Client: The most distinctive residue at this site is a phenylalanine on a target helix, cradled by both helices of my 70-residue minibinder. The target is a glucan endo-1,3-beta-D-glucosidase from fabids, possibly just one domain.

Target sequence: MCWLTDAQIGMCYDTLGDNLPPASSNIELILGVPNIDLQSLATFPNNAITWVQNNVLDFLPSVKIKYIAIGNEVNPSKESSKFAKYVLPAIQNIYKAIRAKGLQDRIKVTTAIDMSMLGNTYPPSQGSFRDDVKSYIKPIIGYLVYANAPLLANVYPYYGCGIRGKYKYKNLFDAMLDSVHAVIDNTEIGYVDVVVSESGWPSDGGSDASYYNAKTFLNNLIRRAKTGSPRRPSKPTEIYIFAMFDENQKVSGIENHFGLFSANKKKKYPFNFSG

Starting binder: GRYTVQQRVEGLNEEDILEVAEKAEEFAEALEKMDEEGPEKKEEAKKAAERLGKAAEKMPKVTVKIPPRR

Here is the predicted structure of the unmutated complex.
């Protein structure tokens, strides 16, 4: 299954069309709740009810919601730590509002993490969360198991490409993804699906940022989406590619060059994502 | 196969993908305005949602991530 994403807009493209429902149905969204909004939703359940009305119900049936991502890359050991105490309560209040409308099987309420949450990940099978985040993340995993919701993970091997990592990990995306699987499994709380809510590689603007490296990474990512990971080989991975377009209005650097298309909407790579 | 023939037969083409992406960006911008300027921008956001839904009718199922703006 091959997926497209944008920095401001995640795009998922279902490539199993041969066995899928009719093509006439068709837009689903992942909506994010910014970290700065978490306290209000956590503190006041009525604000979660209003949020669901204004951001989900009011746009039906024109668009459907697949995931609500409550916060992004909140880490109790980093500068985002001030939001950490609000993540689970906000999840629970939004989930209750969704469940009150009978939508909890169609709309999954979750959160997105990055790799900073992980401690030892070498080898991936011995992965664990950092000790200083366990009291934060374990209750969230408990919710995800209860609600049958996936964890969203932002996985960028580009940032993990260091002097030592580059030469030790022939398939770094797989190692990072299976590290996320292993750290969840090693909590022994229960099974949680992992959705890769962001992944990409810049084509310019930094070390190892080249057209050829980005093309190679994206081709391997498309292949992984179809076949599962070594730890979960029978389960294709849902992956959202960051990003649809290059940015030409941001500060120069790698952030301008993550696009599948240039800023003037020209295709950068020869991939056929639909098939 | 020429590009034009393949696009017609398989039902997916670059122009349709780009239209959905453009309408999704318009919807994300409308949501941001609603967050910043208040609920009076809701009608604009509803119209953007309708245009996005219409653009996606030409395609297989599409999921779009709307990252938080704030």
């Amino acid at each position: 299954m091959c997926w497209l994403t944008d920095a401001q807009i995640g795009m998922c493209y279902d490539t199993l069309g041969d066995n899928l429902p009719p093509a006439s149905s068709n837009i689903e969204l992942i909506l994010g709740v910014p970290n700065i909004d978490l306290q209000s939703l956590a503190t006041f359940p009525n604000n979660a009810i209003t949020w669901v009305q204004n951001n989900v119900l009011d746009f039906l049936p024109s668009v459907k919601i697949k995931y609500i991502a409550i916060g992004n890359e909140v880490n109790p050991s980093k500068e985002s730590s001030k939001f950490a105490k609000y993540v689970l309560p906000a999840i629970q209040n939004i989930y209750k509002a969704i469940r009150a409308k009978g939508l909890q099987d169609r709309i999954k309420v979750t959160t997105a993490i990055d790799m900073s949450m992980l401690g030892n990940t070498y080898p991936p099978s011995q992965g664990s969360f950092r000790d200083d985040v366990k009291s934060y993340i374990k209750p969230i995993i408990g919710y995800l198991v209860y609600a049958n919701a996936p964890l969203l993970a932002n996985v960028y091997p580009y940032y993990g490409c260091g002097i030592r990592g580059k030469y030790k990990y022939k398939n770094l995306f797989d190692a990072m993804l299976d590290s996320v699987h292993a750290v969840i499994d090693n909590t022994e709380i229960g099974y949680v699906d992992v959705v890769v809510s962001e992944s990409g590689w810049p084509s310019d603007g930094g070390s190892d940022a080249s057209y050829y490296n980005a093309k190679t990474f994206l081709n391997n990512l498309i292949r992984r989406a179809k076949t599962g990971s070594p730890r979960r080989p029978s389960k294709p991975t849902e992956i959202y590619i960051f990003a649809m377009f290059d940015e030409n209005q941001k500060v120069s650097g790698i952030e301008n060059h993550f696009g599948l298309f240039s800023a003037n909407k020209k295709k950068k790579y020869p991939f056929n994502f639909s098939g | 196969g020429r590009y034009t023939v393949q696009q017609r037969v398989e039902g997916l083409n670059e122009e349709d993908i780009l239209e959905v992406a453009e309408k999704a960006e318009e919807f994300a911008e409308a949501l941001e305005k609603m967050d910043e300027e208040g609920p009076e921008k809701k009608e604009e956001a509803k119209k953007a949602a309708e245009r996005l839904g219409k653009a996606a009718e030409k395609m297989p199922k599409v999921t779009v991530k709307i990252p938080p703006r704030r």

Consultant: All structures and binding changes here are computed, not measured. That phenylalanine is target F59. Your first helix also lies against target M244 and F245, and your second strand pairs with the target strand from E28 to G32.

Client: Binder M34, in the first helix, rests on target F59. Does M34R tend to improve or spoil binding?

Consultant: It is predicted to improve it, so this variant becomes the template. R34 hydrogen-bonds to target N55 and the backbone of N54. A long hydrogen-bond donor probably suits this polar rim, while other binder residues still cover F59.

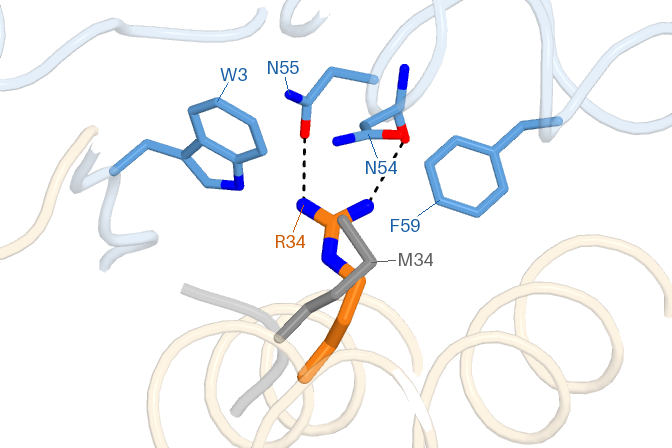
M34R near target N54, N55 and F59, with the old side chain gray, the new one orange and target residues blue. Dashes in these pictures mark polar contacts in a single prediction; some don't hold up in repeat predictions, and the text doesn't count them.

Client: Binder D35 has no steady contact, and P67, in the second strand, touches target Q8. Does D35S/P67Q retain, exceed or fall short of the template's binding?

Consultant: It retains it in the prediction, and the template stays. S35 finds no lasting partner either, while Q67 meets target N72 in a shifted pose, apparently trading one contact for another.

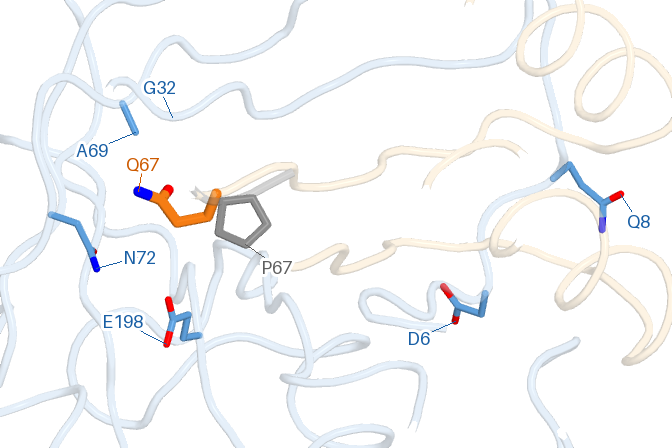
P67Q with target Q8, N72 and E198.

Client: R70, the binder's last residue, grazes target D6. Quick check on R70Y: gain, loss or wash?

Consultant: A predicted wash, so we keep R70. The tyrosine lies against target P34 and I36, but packing by a potentially mobile chain end may be worth little.

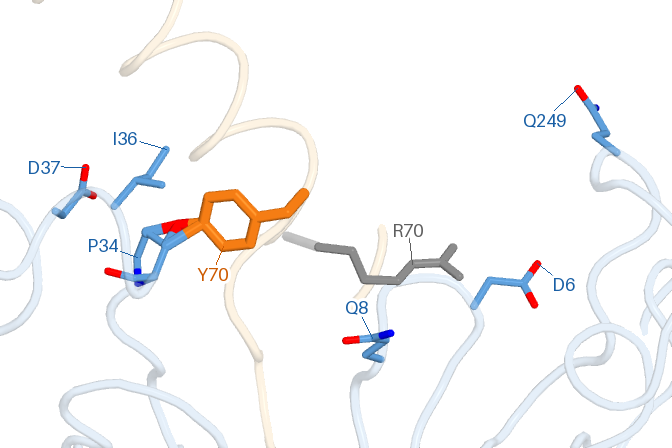
R70Y beside target D6, P34 and I36.

Client: Binder Q6, in the first strand, brushes target S274. K65, in the second, touches target I30, forms a salt bridge with E198 and hydrogen-bonds to the G10 and S197 backbones. Does Q6V/K65Y help or hurt?

Consultant: It is expected to help, and both swaps enter the template. V6 meets target M244, and Y65 lies against I30 and S197. The pose shifts, bringing the binder's first strand against target Y240 and F242. Added nonpolar packing may outweigh the lost salt bridge, though neither swap can take the credit alone.

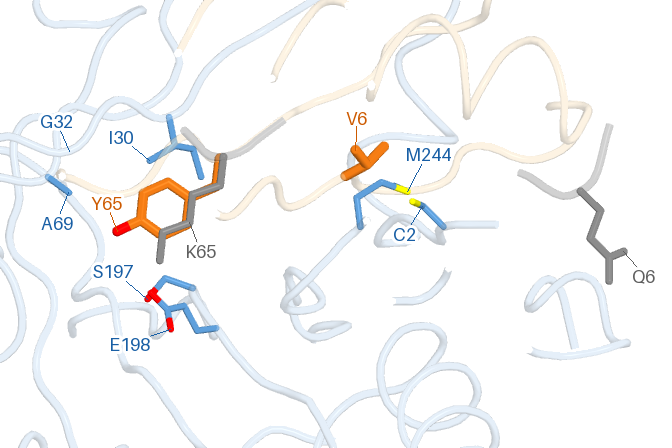
Q6V/K65Y with target I30, S197, E198 and M244.

Client: Binder F27, in the first helix, sits against target L29 and F59, while R69, in the tail, hardly reaches target P34. How does F27K/R69M compare with the template?

Consultant: Its predicted binding falls far short, so we drop it. No reliable pose emerges, leaving no new contacts to describe. Putting a charge into the greasy L29 and F59 patch is the likeliest cause, although two residues change.

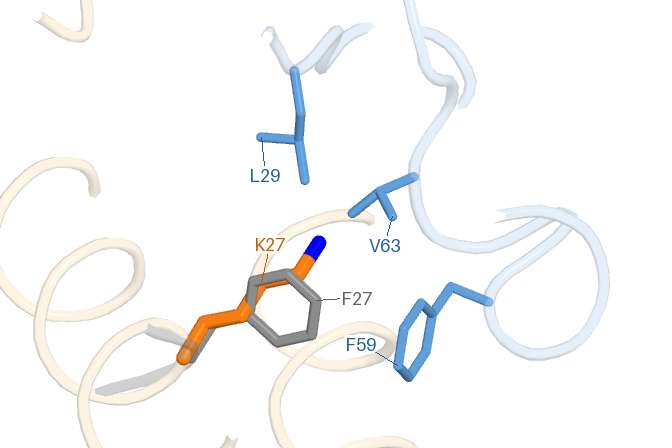
F27K laid onto the earlier design's pose, with target L29, F59 and V63.

Client: Binder R2, near the N-terminus, just skims target E247. Is R2P a gain, a loss or a wash?

Consultant: A computed wash, leaving the template unchanged. P2 has no steady partner. The pose shifts and binder T4 and V5 lose contacts, which suggests that this arrangement of the first strand contributes little.

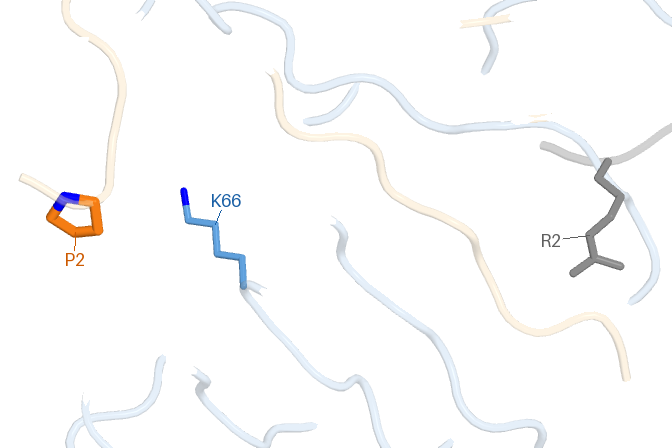
R2P near target K66, with the old binder laid onto the new pose.

Client: Binder F27 still touches target L29 and F59. Binder I66 touches target L31 and pairs its backbone with I30 and G32. Would F27Y/I66M improve or spoil binding?

Consultant: The prediction is that it spoils it, so neither swap is kept. Y27 has the same partners, and M66 preserves the pairing while also reaching target L29. Contacts don't explain the decline. A hydroxyl in a nonpolar patch could cost something, as could losing a β-branched residue from a strand.

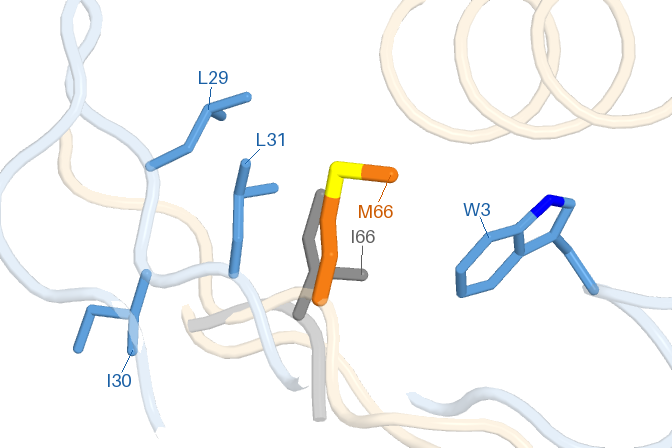
I66M against target L29, I30 and L31.

Client: Binder Q7, in the first strand, touches and hydrogen-bonds to target Y240. E14, at the start of the first helix, touches target F261 and K267. Does Q7F/E14P match, exceed or fall below the template?

Consultant: It exceeds the template's modelled binding and takes its place. In a shifted pose, F7 makes a backbone hydrogen bond with target I241 and nestles against I241, M244, L260 and F273. P14 meets target M244, L260, F261 and F273. Nonpolar side chains plausibly suit this hydrophobic cluster, and proline is well tolerated at a helix start, but their separate contributions are unknown.

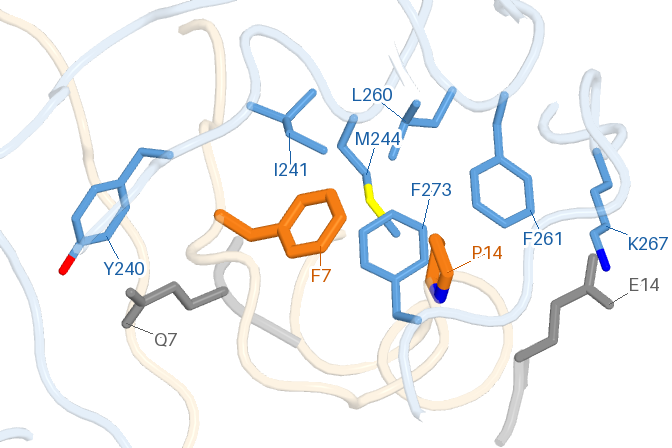
Q7F/E14P among target Y240, I241, M244, L260, F261 and F273.

Client: Binder N13, in a loop, hydrogen-bonds to the backbone of target F273, and R69 now has no steady partner. N13V/R69K: gain, loss or wash?

Consultant: A predicted loss, and the template stands. V13 touches F273 but cannot make that side-chain hydrogen bond. K69 forms a salt bridge with target E247, close to the like-charged K250. Binder F7 and P14 also lose some packing, so the cause is hard to place.

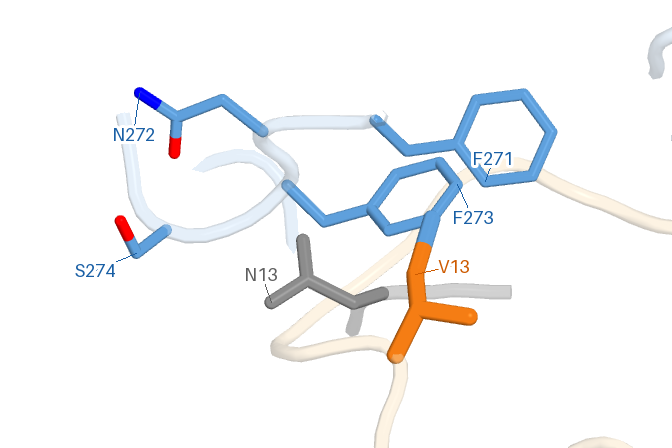
N13V beside target F271, N272 and F273.

Client: Binder P67 now only grazes target G32 and E198. Is P67S likely to improve binding or spoil it?

Consultant: It is predicted to improve it, and S67 joins the template. The serine hydrogen-bonds to target E198, and binder R2 gains a salt bridge with target D37. A small donor probably fits this acidic spot, whereas the longer glutamine, alongside D35S, brought no benefit. Binder N13's hydrogen bond and F7's contacts with target L260 and F273 disappear, so they seem dispensable.

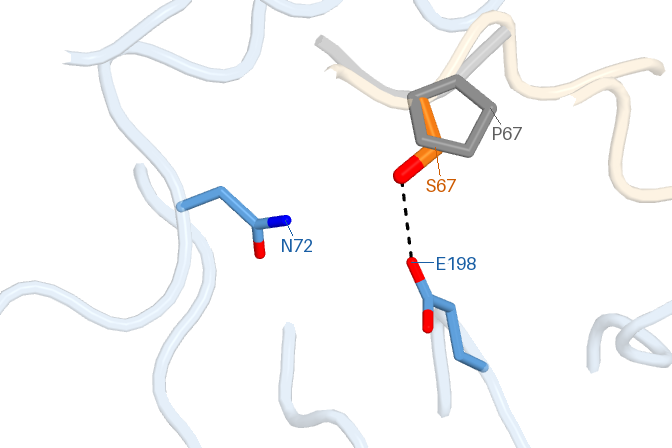
P67S with target N72 and E198.

Client: Binder F7 touches target M244 and pairs its backbone with I241. E25, in the first helix, leans on target F245. Does F7L/E25D retain, exceed or fall short of the template's binding?

Consultant: It falls short in the prediction and is set aside. L7 keeps both interactions, while D25 scarcely reaches F245. Smaller side chains may cover this surface less well, and aspartate is a poorer helix former, but either swap could be responsible.

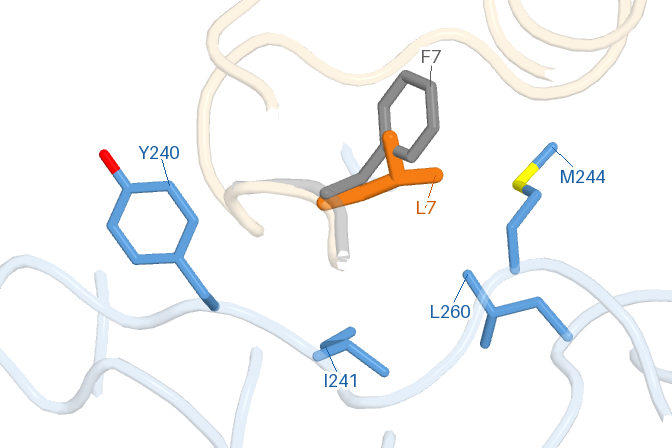
F7L near target Y240, I241, M244 and L260.

Client: Binder R69 still lacks a steady contact. Is R69M alone a gain, a loss or a wash?

Consultant: A computed wash, so R69 remains. M69 merely brushes target K250. Although the template has changed since F27K/R69M, this points to F27K as the source of that large predicted drop.

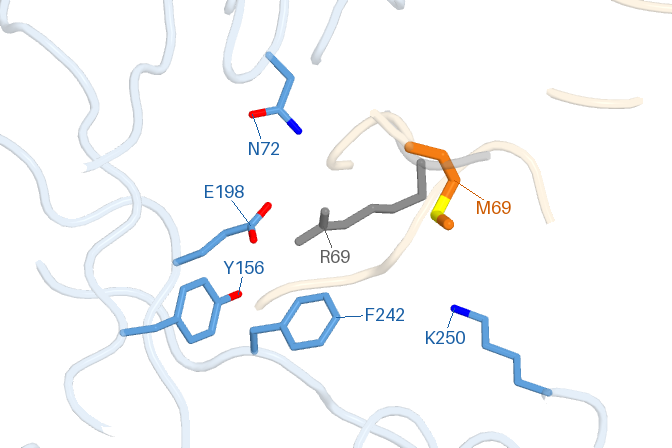
R69M with target N72, F242 and K250.

Client: Binder K42, in the second helix, hydrogen-bonds to target N54. Does K42R tend to improve or spoil binding?

Consultant: It seems to do neither in the prediction, and K42 stays. R42 keeps the hydrogen bond and adds a salt bridge with target D58. Water may screen such a peripheral charge pair too well for it to matter.

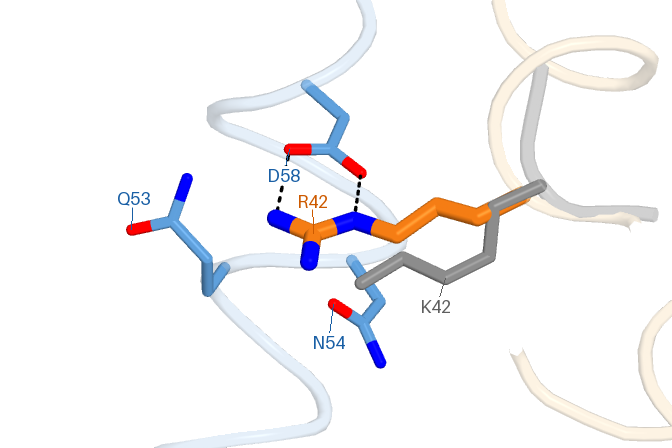
K42R beside target N54 and D58.

Client: Binder L31, in the first helix, touches target F59. T63, in the second strand, touches target E28 and Y240 and hydrogen-bonds to E28. Where does L31F/T63E stand against the template?

Consultant: It retains the predicted binding, so the template holds. F31 contacts target L31, N55 and F59. E63 forms a salt bridge with target K66 but sits near the acidic E28 and E238, and binder R8 loses its bridge to E238. Extra packing and charge repulsion may cancel, or both may be minor.

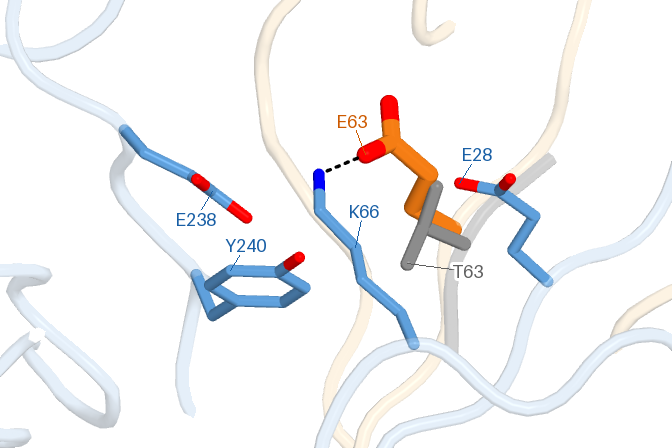
T63E among target E28, K66, E238 and Y240.

Client: Binder Y3, in the first strand, rests on target P34, and F27 on target L29 and F59. Y3F/F27Y: gain, loss or wash?

Consultant: A large predicted loss, so it is discarded. Both new rings keep the old partners, and a few contacts slip elsewhere, including binder K42's bond to target N54. That hardly explains the size of the drop. F27Y appears in both this variant and F27Y/I66M, making its hydroxyl a suspect, though the swap is never isolated.

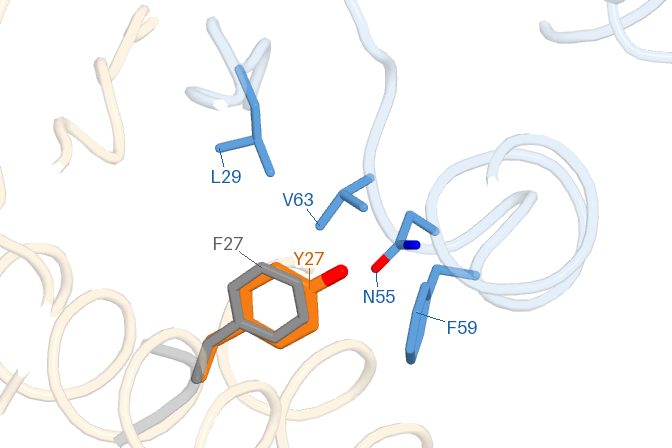
F27Y against target L29, N55, F59 and V63.

Client: Binder A49, in the second helix, touches target F59. Would A49S help or hurt?

Consultant: Neither is expected, and the template keeps A49. S49 contacts target F59 and V63. Serine is probably small enough to fit much as alanine does.

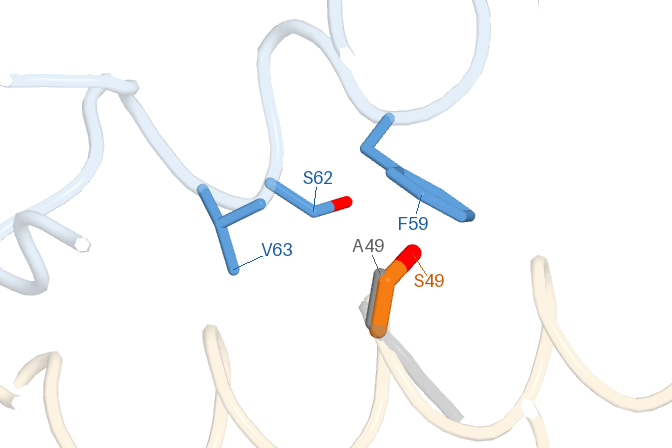
A49S near target F59, S62 and V63.

Client: Binder Y65 spans target I30, A69, S197, E198 and Y240. Does Y65V retain, exceed or fall short of the template's binding?

Consultant: Its modelled binding falls far short, and Y65 stays. V65 keeps I30 and Y240 and gains a backbone bond with target G10, but misses A69, S197 and E198. The pose shifts, breaking binder F7's pairing with target I241 and R8's bridge to target E238. The large ring probably fills a space that valine cannot and steadies the neighbouring strand.

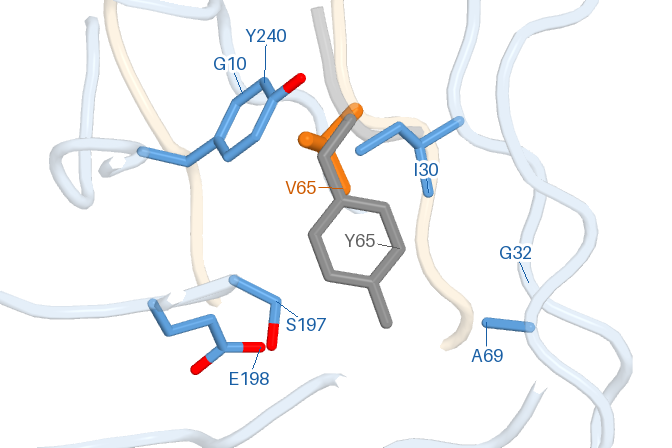
Y65V with target I30, A69, S197, E198 and Y240.

Client: Which design comes out best overall?

Consultant: The template carrying Q6V/Q7F/E14P/M34R/K65Y/P67S. It is predicted to bind far better than the starting design, with a confidently modelled interface.

Final binder: GRYTVVFRVEGLNPEDILEVAEKAEEFAEALEKRDEEGPEKKEEAKKAAERLGKAAEKMPKVTVYISPRR

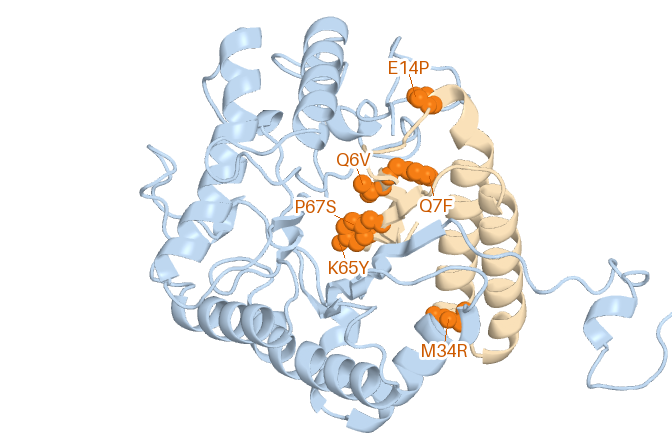
The final complex, with the target pale blue, the binder pale orange and side chains that differ from the start as orange spheres.

Client: What does this target want from a binder?

Consultant: The predictions favor two strands that pair with the target backbone: binder residues 62 to 66 along target N26 to G32, and binder 7 and 9 along target I241 and I239. They favor a large ring at binder 65, and nonpolar residues at 6, 7 and 14 facing target Y240 to M244 and F273, though those were only changed in pairs.

Around target F59, they favor phenylalanine at binder 27, a hydrophobic residue at 31 and a small one at 49. The polar edges suit hydrogen-bond donors: arginine at binder 34 for target N54 and N55, and serine at 67 for target E198.

Avoid valine in place of binder Y65, and be wary of a charge or hydroxyl at 27 or of shrinking 7 and 25 together. Extra contacts from the binder's tail, or another salt bridge at the rim, bring no predicted benefit in these variants.